# Reading a nanobody interface with methylmalonyl-CoA epimerase

The target, human mitochondrial methylmalonyl-CoA epimerase: QVTGSVWNLGRLNHVAIAVPDLEKAAAFYKNILGAQVSEAVPLPEHGVSVVFVNLGNTKMELLHPLGRDSPIAGFLQKNKAGGMHHICIEVDNINAAVMDLKKKKIRSLSEEVKIGAHGKPVIFLHPKDCGGVLVELEQA

The starting binder, a 116-residue nanobody: QLQLVESGGGLVQAGGSLRLSCTASGSAYYMGWFRQGPGKEREFVAYIRVSDGSTYYADSVKGRFTISRDNAKNTLYLQMNSLKSEDTAVYYCAASRSRQPPFSVWGKGTRVTVSS

The site on the target includes a stretch from E39 to E45, whose acidic ends flank the nonpolar A40, V41, P42, L43 and P44. The target also presents hydrophobic F52 and L66, basic K30 and K59, and a segment where a loop (A117, H118) leads into a strand (G119, K120).

All structures and binding effects here are computed, not measured, and may be mistaken. Residues are numbered sequentially along each chain, not by an antibody scheme. Each variant is made from the running best, initially the starting design, which has no reliable placement on the target.

## CDR3 and the flanks of CDR2

Q: Binder S98 lies in CDR3, the third antigen-binding loop, and has no dependable contacts. What does S98P do?

A: Predicted binding is unchanged. Proline restricts the backbone, but the nanobody still has no settled position, and the change is dropped.

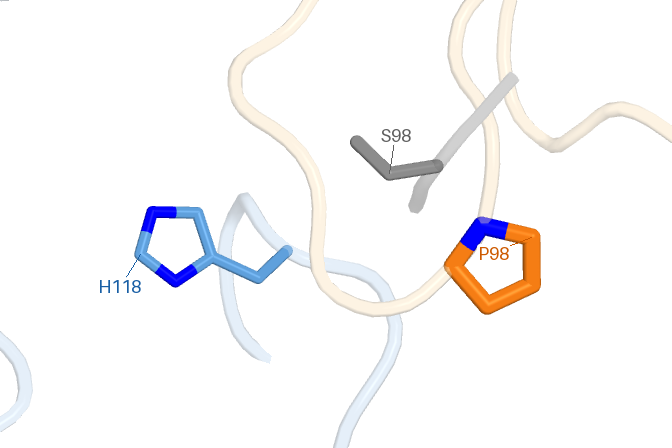
S98P is shown with target H118, with the old side chain in gray, the new one in orange and target residues in blue. The close-ups each come from a single predicted structure, whose polar contacts are dashed; the discussion ignores those that don't recur across predictions.

Q: Binder Y47, at the start of CDR2, and Q100, in CDR3, also lack established partners. What about Y47F/Q100H?

A: This is an equally poor predicted binder. Removing a hydroxyl and exchanging an amide for an imidazole leaves the placement uncertain.

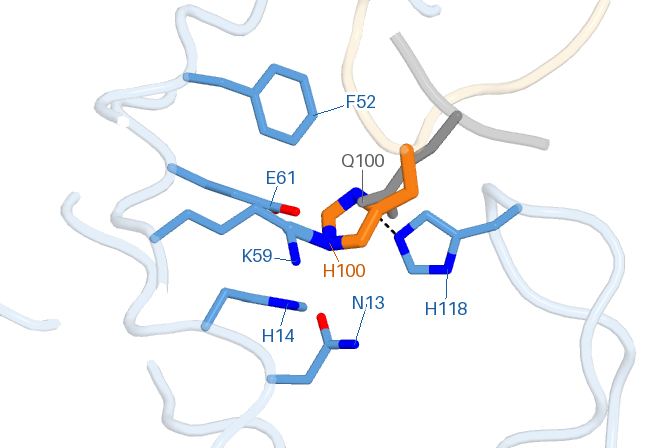
Q100H is shown with target residues including F52, K59 and H118.

Q: Y47T replaces that same tyrosine with a short, branched, polar side chain. Does it matter?

A: The predicted effect is neutral. No trustworthy complex emerges, so the variant says little about the size this position prefers.

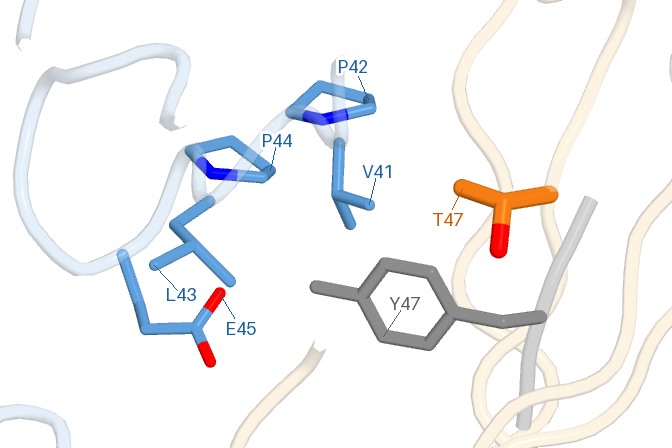
Y47T is shown with target V41 through E45.

Q: Y47V/R99T/P101Y shrinks the tyrosine, removes a CDR3 charge and trades a proline for an aromatic ring, all at positions without assigned contacts. What follows?

A: Predicted binding is no better than at the start, and there is still no credible interface to interpret.

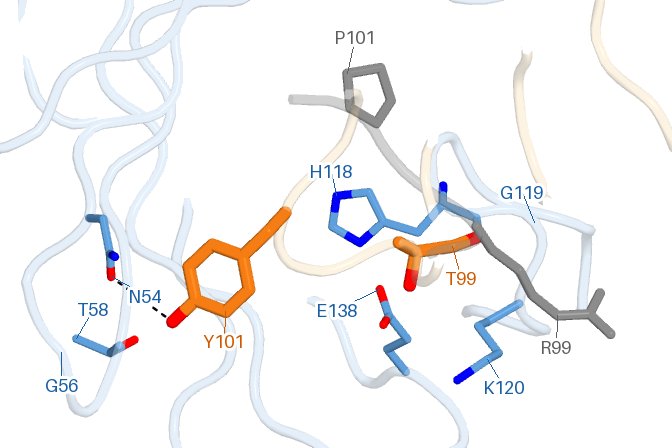
R99T and P101Y are shown with target residues including H118, G119 and K120.

Q: Q100N keeps the amide but shortens its reach by a carbon. How does it fare?

A: Predicted binding is unchanged, and the asparagine has no more definite a partner than the glutamine.

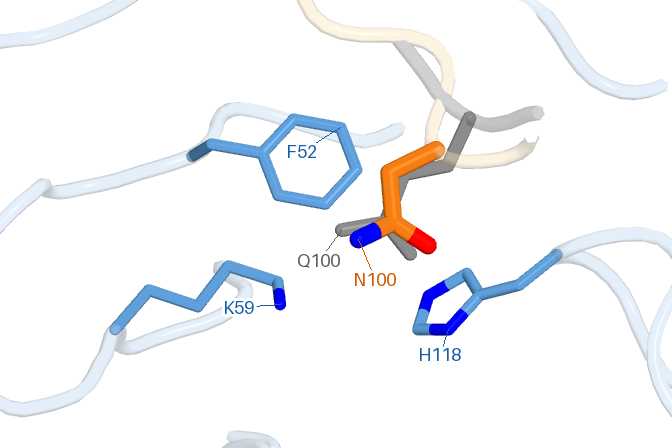
Q100N is shown with target F52, K59 and H118.

Q: Binder Y56, at the far end of CDR2, has no reliable contacts either. What does Y56L bring?

A: The predicted effect is again neutral. With an aliphatic side chain in place of the ring, the nanobody's position remains in doubt.

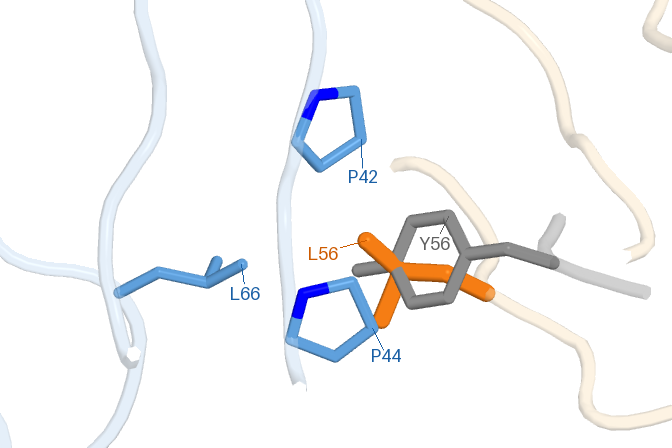
Y56L is shown with target P42, P44 and L66.

Q: R99K/P101V/P102L keeps a positive charge and replaces adjacent prolines in the unplaced CDR3. What happens?

A: The variant is just as poor a predicted binder. The loop should gain freedom and hydrophobic surface, but it finds no convincing fit.

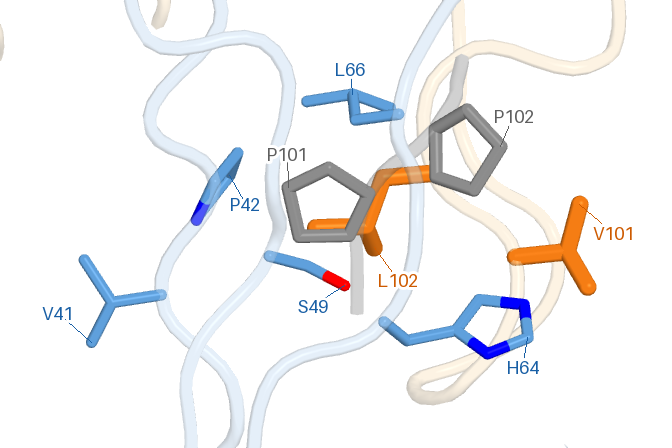
P101V and P102L are shown with target residues including V41, P42 and L66, with the old binder overlaid on the new pose.

Q: R99P/P102G stiffens one point in that loop and loosens another. How does it compare?

A: Predicted binding is unchanged, with no contacts that can be trusted. The starting design remains the running best.

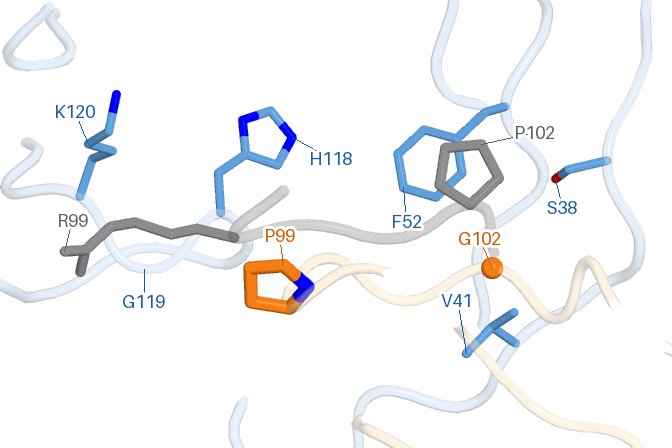
R99P and P102G are shown with target residues including V41, F52, H118 and K120.

Q: S98P/R99G puts proline and glycine side by side, where the old residues have no clear partners. What is the result?

A: Predicted binding is improved, and both changes enter the running best. The nanobody now has a defined position, with its G99 hydrogen-bonded to target H118, backbone to backbone. Binder P98 only grazes target H118 and K120.

Since S98P alone makes no difference, R99G appears necessary, though the proline may assist it. Glycine may let the main chain approach closely, and it removes a positive charge near target K120.

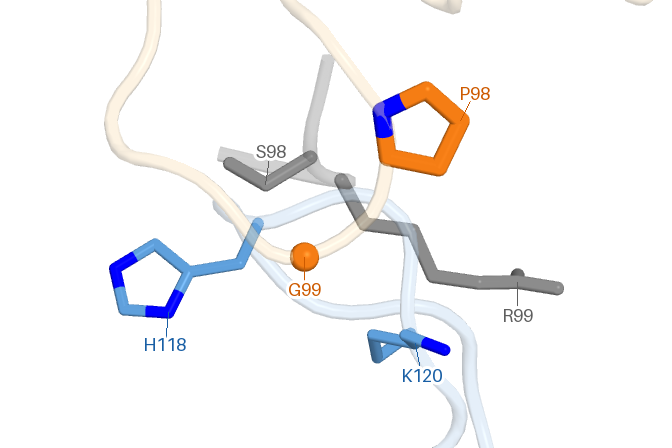
S98P and R99G are shown with target H118 and K120, with the old binder overlaid on the new pose.

## Around target E45 and H118

Q: In CDR1, binder Y30 rests against target L43 and E45 and hydrogen-bonds to the latter. Binder Q100 brushes target H118, while binder P101 lies against target F52 and K59. What does Y30R/Q100E/P101V do?

A: The predicted effect is positive, and all three changes are carried forward. Binder R30 forms a salt bridge with target E45 and a hydrogen bond to the backbone of target A117. Binder E100 stays at the fringe of target H118, and binder V101 contacts target F52.

Elsewhere, binder Y29 and Y47 gain hydrogen bonds to the target backbone at G119 and E45 respectively, and binder F44 meets target P44. Pairing arginine with an acid is a plausible source of the gain, but this variant cannot separate the changes.

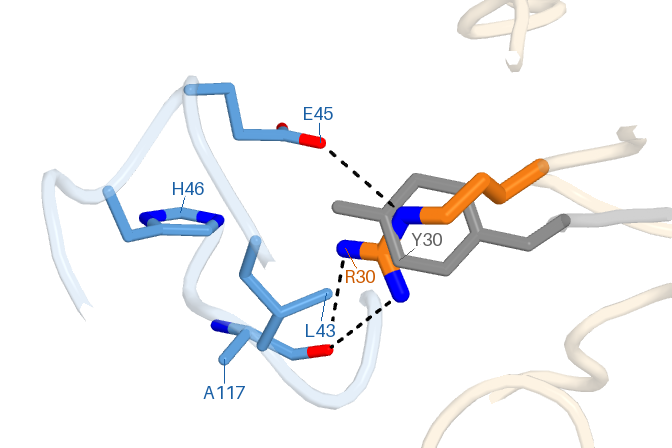
Y30R is shown with target L43, E45, H46 and A117.

Q: Binder G99 bonds to target H118 through its main chain. What happens with G99R, which restores the original side chain?

A: Predicted binding is greatly reduced, and the nanobody loses its reliable placement. This single change shows that glycine matters here, probably because arginine brings bulk, different backbone preferences and a charge like that of target K120. The running best keeps G99.

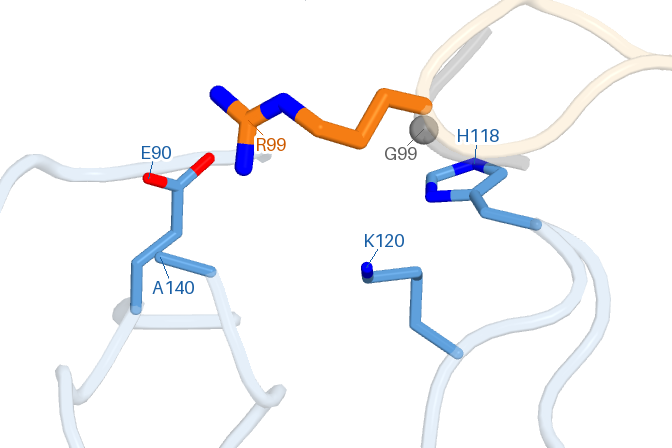
G99R is shown with target E90, H118, K120 and A140.

Q: Binder Y47 now lies across target L43, P44 and E45, hydrogen-bonding to that glutamate's side chain and backbone. What does Y47H do?

A: It gives a better predicted binder, which becomes the running best. Binder H47 hydrogen-bonds to the backbone of target P42 instead. Packing appears between binder R42 and target E39, and between binder R49 and target E45, while binder Y56 loses target E45 and gains target P42. Binder R30 gives up its bond to target A117, and binder F44 leaves target P44.

The smaller polar ring may let this whole face settle differently. Phenylalanine, threonine and valine appear at this position only in variants with no settled placement, so they offer no fair comparison.

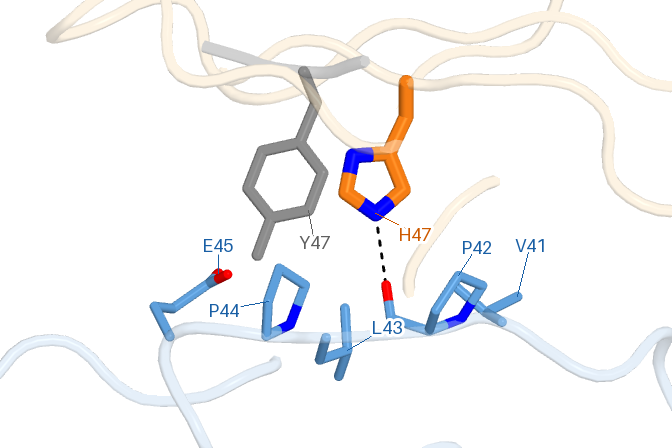
Y47H is shown with target V41, P42, L43, P44 and E45.

## CDR3 between target F52 and H118

Q: In the running best, binder E100 skims target H118, and binder V101 sits against target F52 and K59. What comes of the more hydrophobic E100F/V101I?

A: Predicted binding is essentially unchanged, and neither change is kept. Binder F100 hardly reaches target H118, and binder I101 has the same partners as the valine. The added nonpolar surface seems to find little more to cover.

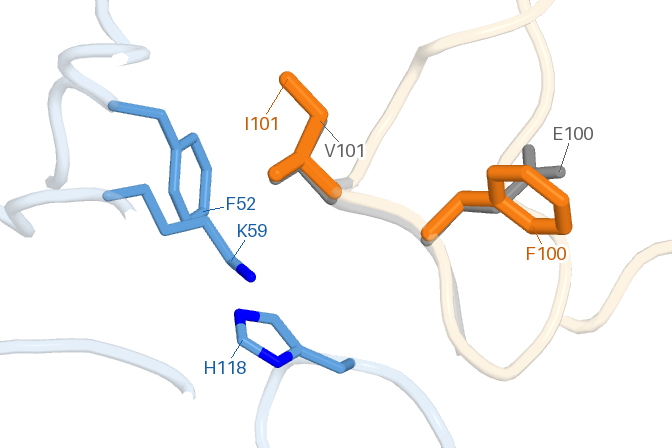
E100F and V101I are shown with target F52, K59 and H118.

Q: Binder R30 pairs with target E45, binder G99 bonds to target H118, and binder V101 contacts target F52 and K59. How does R30Y/G99R/V101P fare?

A: It is a far poorer predicted binder and is set aside. Binder Y30 touches target L43 and has a hydrogen bond to target E45 in place of the salt bridge. Binder P101 keeps the valine's partners, and binder P102 gains target L43. Binder R99 retains the backbone bond but presses against the similarly charged target K120. Meanwhile, binder Y29 loses its packing and hydrogen bonds along target A117 to G119.

Arginine can evidently make the backbone bond, so repulsion or crowding is a likelier explanation for both G99R results. The other changes may also contribute here.

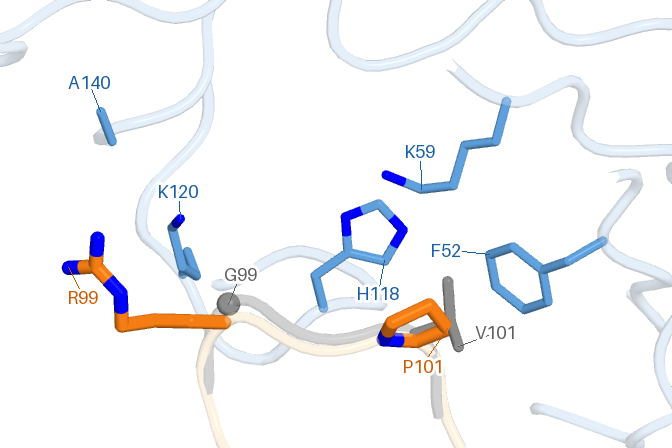
G99R and V101P are shown with target residues including F52, K59, H118 and K120.

Q: Binder P98 makes only glancing contact with target H118 to K120, as binder E100 does with target H118. Binder P102 leans on target F52. What does P98S/E100Q/P102G do?

A: The predicted effect is strongly negative, and the running best stands. Binder S98 remains peripheral, and binder G102 scarcely meets target F52. Binder Q100 gains a main-chain bond to the backbone of target H118, binder H47 gains packing with target P42, and binder V101 reaches target L43 and A117. Yet binder Y29 again loses its hold on target A117 to G119.

New contacts do not guarantee a better design. Removing both prolines may loosen CDR3 and disturb neighboring CDR1, although no single change can be blamed.

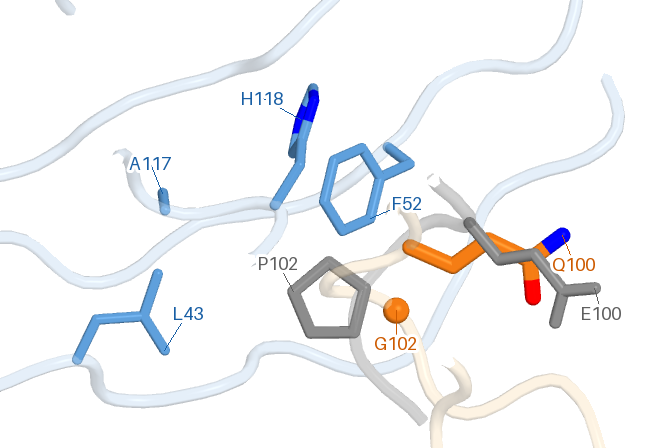
E100Q and P102G are shown with target L43, F52, A117 and H118.

## The whole interface

The best design overall: QLQLVESGGGLVQAGGSLRLSCTASGSAYRMGWFRQGPGKEREFVAHIRVSDGSTYYADSVKGRFTISRDNAKNTLYLQMNSLKSEDTAVYYCAASRPGEVPFSVWGKGTRVTVSS

It carries Y30R/Y47H/S98P/R99G/Q100E/P101V and is a far better predicted binder than the start, with moderate confidence in its modelled interface.

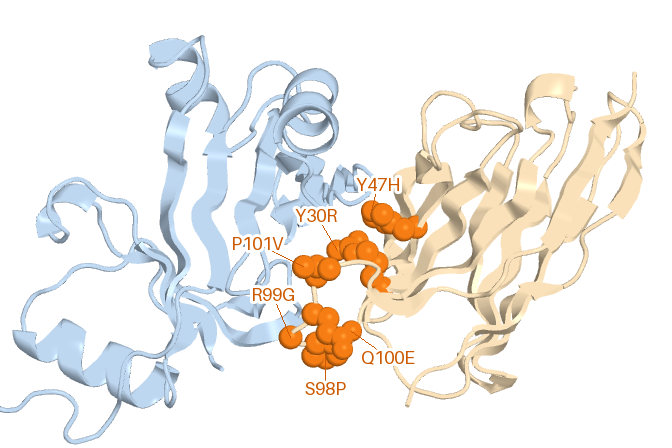
The final complex is shown with the target in pale blue, the binder in pale orange and the side chains that differ from the start as orange spheres.

Along target A117 to K120, the predictions favor a close approach to the backbone, made by binder Y29 and G99. Glycine over arginine at binder position 99 is supported by a single change, as is histidine over tyrosine at position 47, where the smaller ring bonds to the backbone of target P42.

The modelled interface also matches charges: binder R30 and R49 with target E45, binder R42 with target E39, and binder E41 with target K30. Aromatic residues cover the neighboring surface, with binder F34 and W106 on target E39, binder F103 on target V41, binder F44 on target P42, and binder Y56 on target P42, P44 and L66. Most of these pairings are not tested individually.

Against target F52, the predictions favor compact nonpolar residues, with valine or isoleucine at binder position 101 and proline at 102, while position 100 seems tolerant. They argue against a bulky positive side chain beside target K120, against removing the prolines at binder positions 98 and 102 together, and against changes that pull binder Y29 away from the target backbone.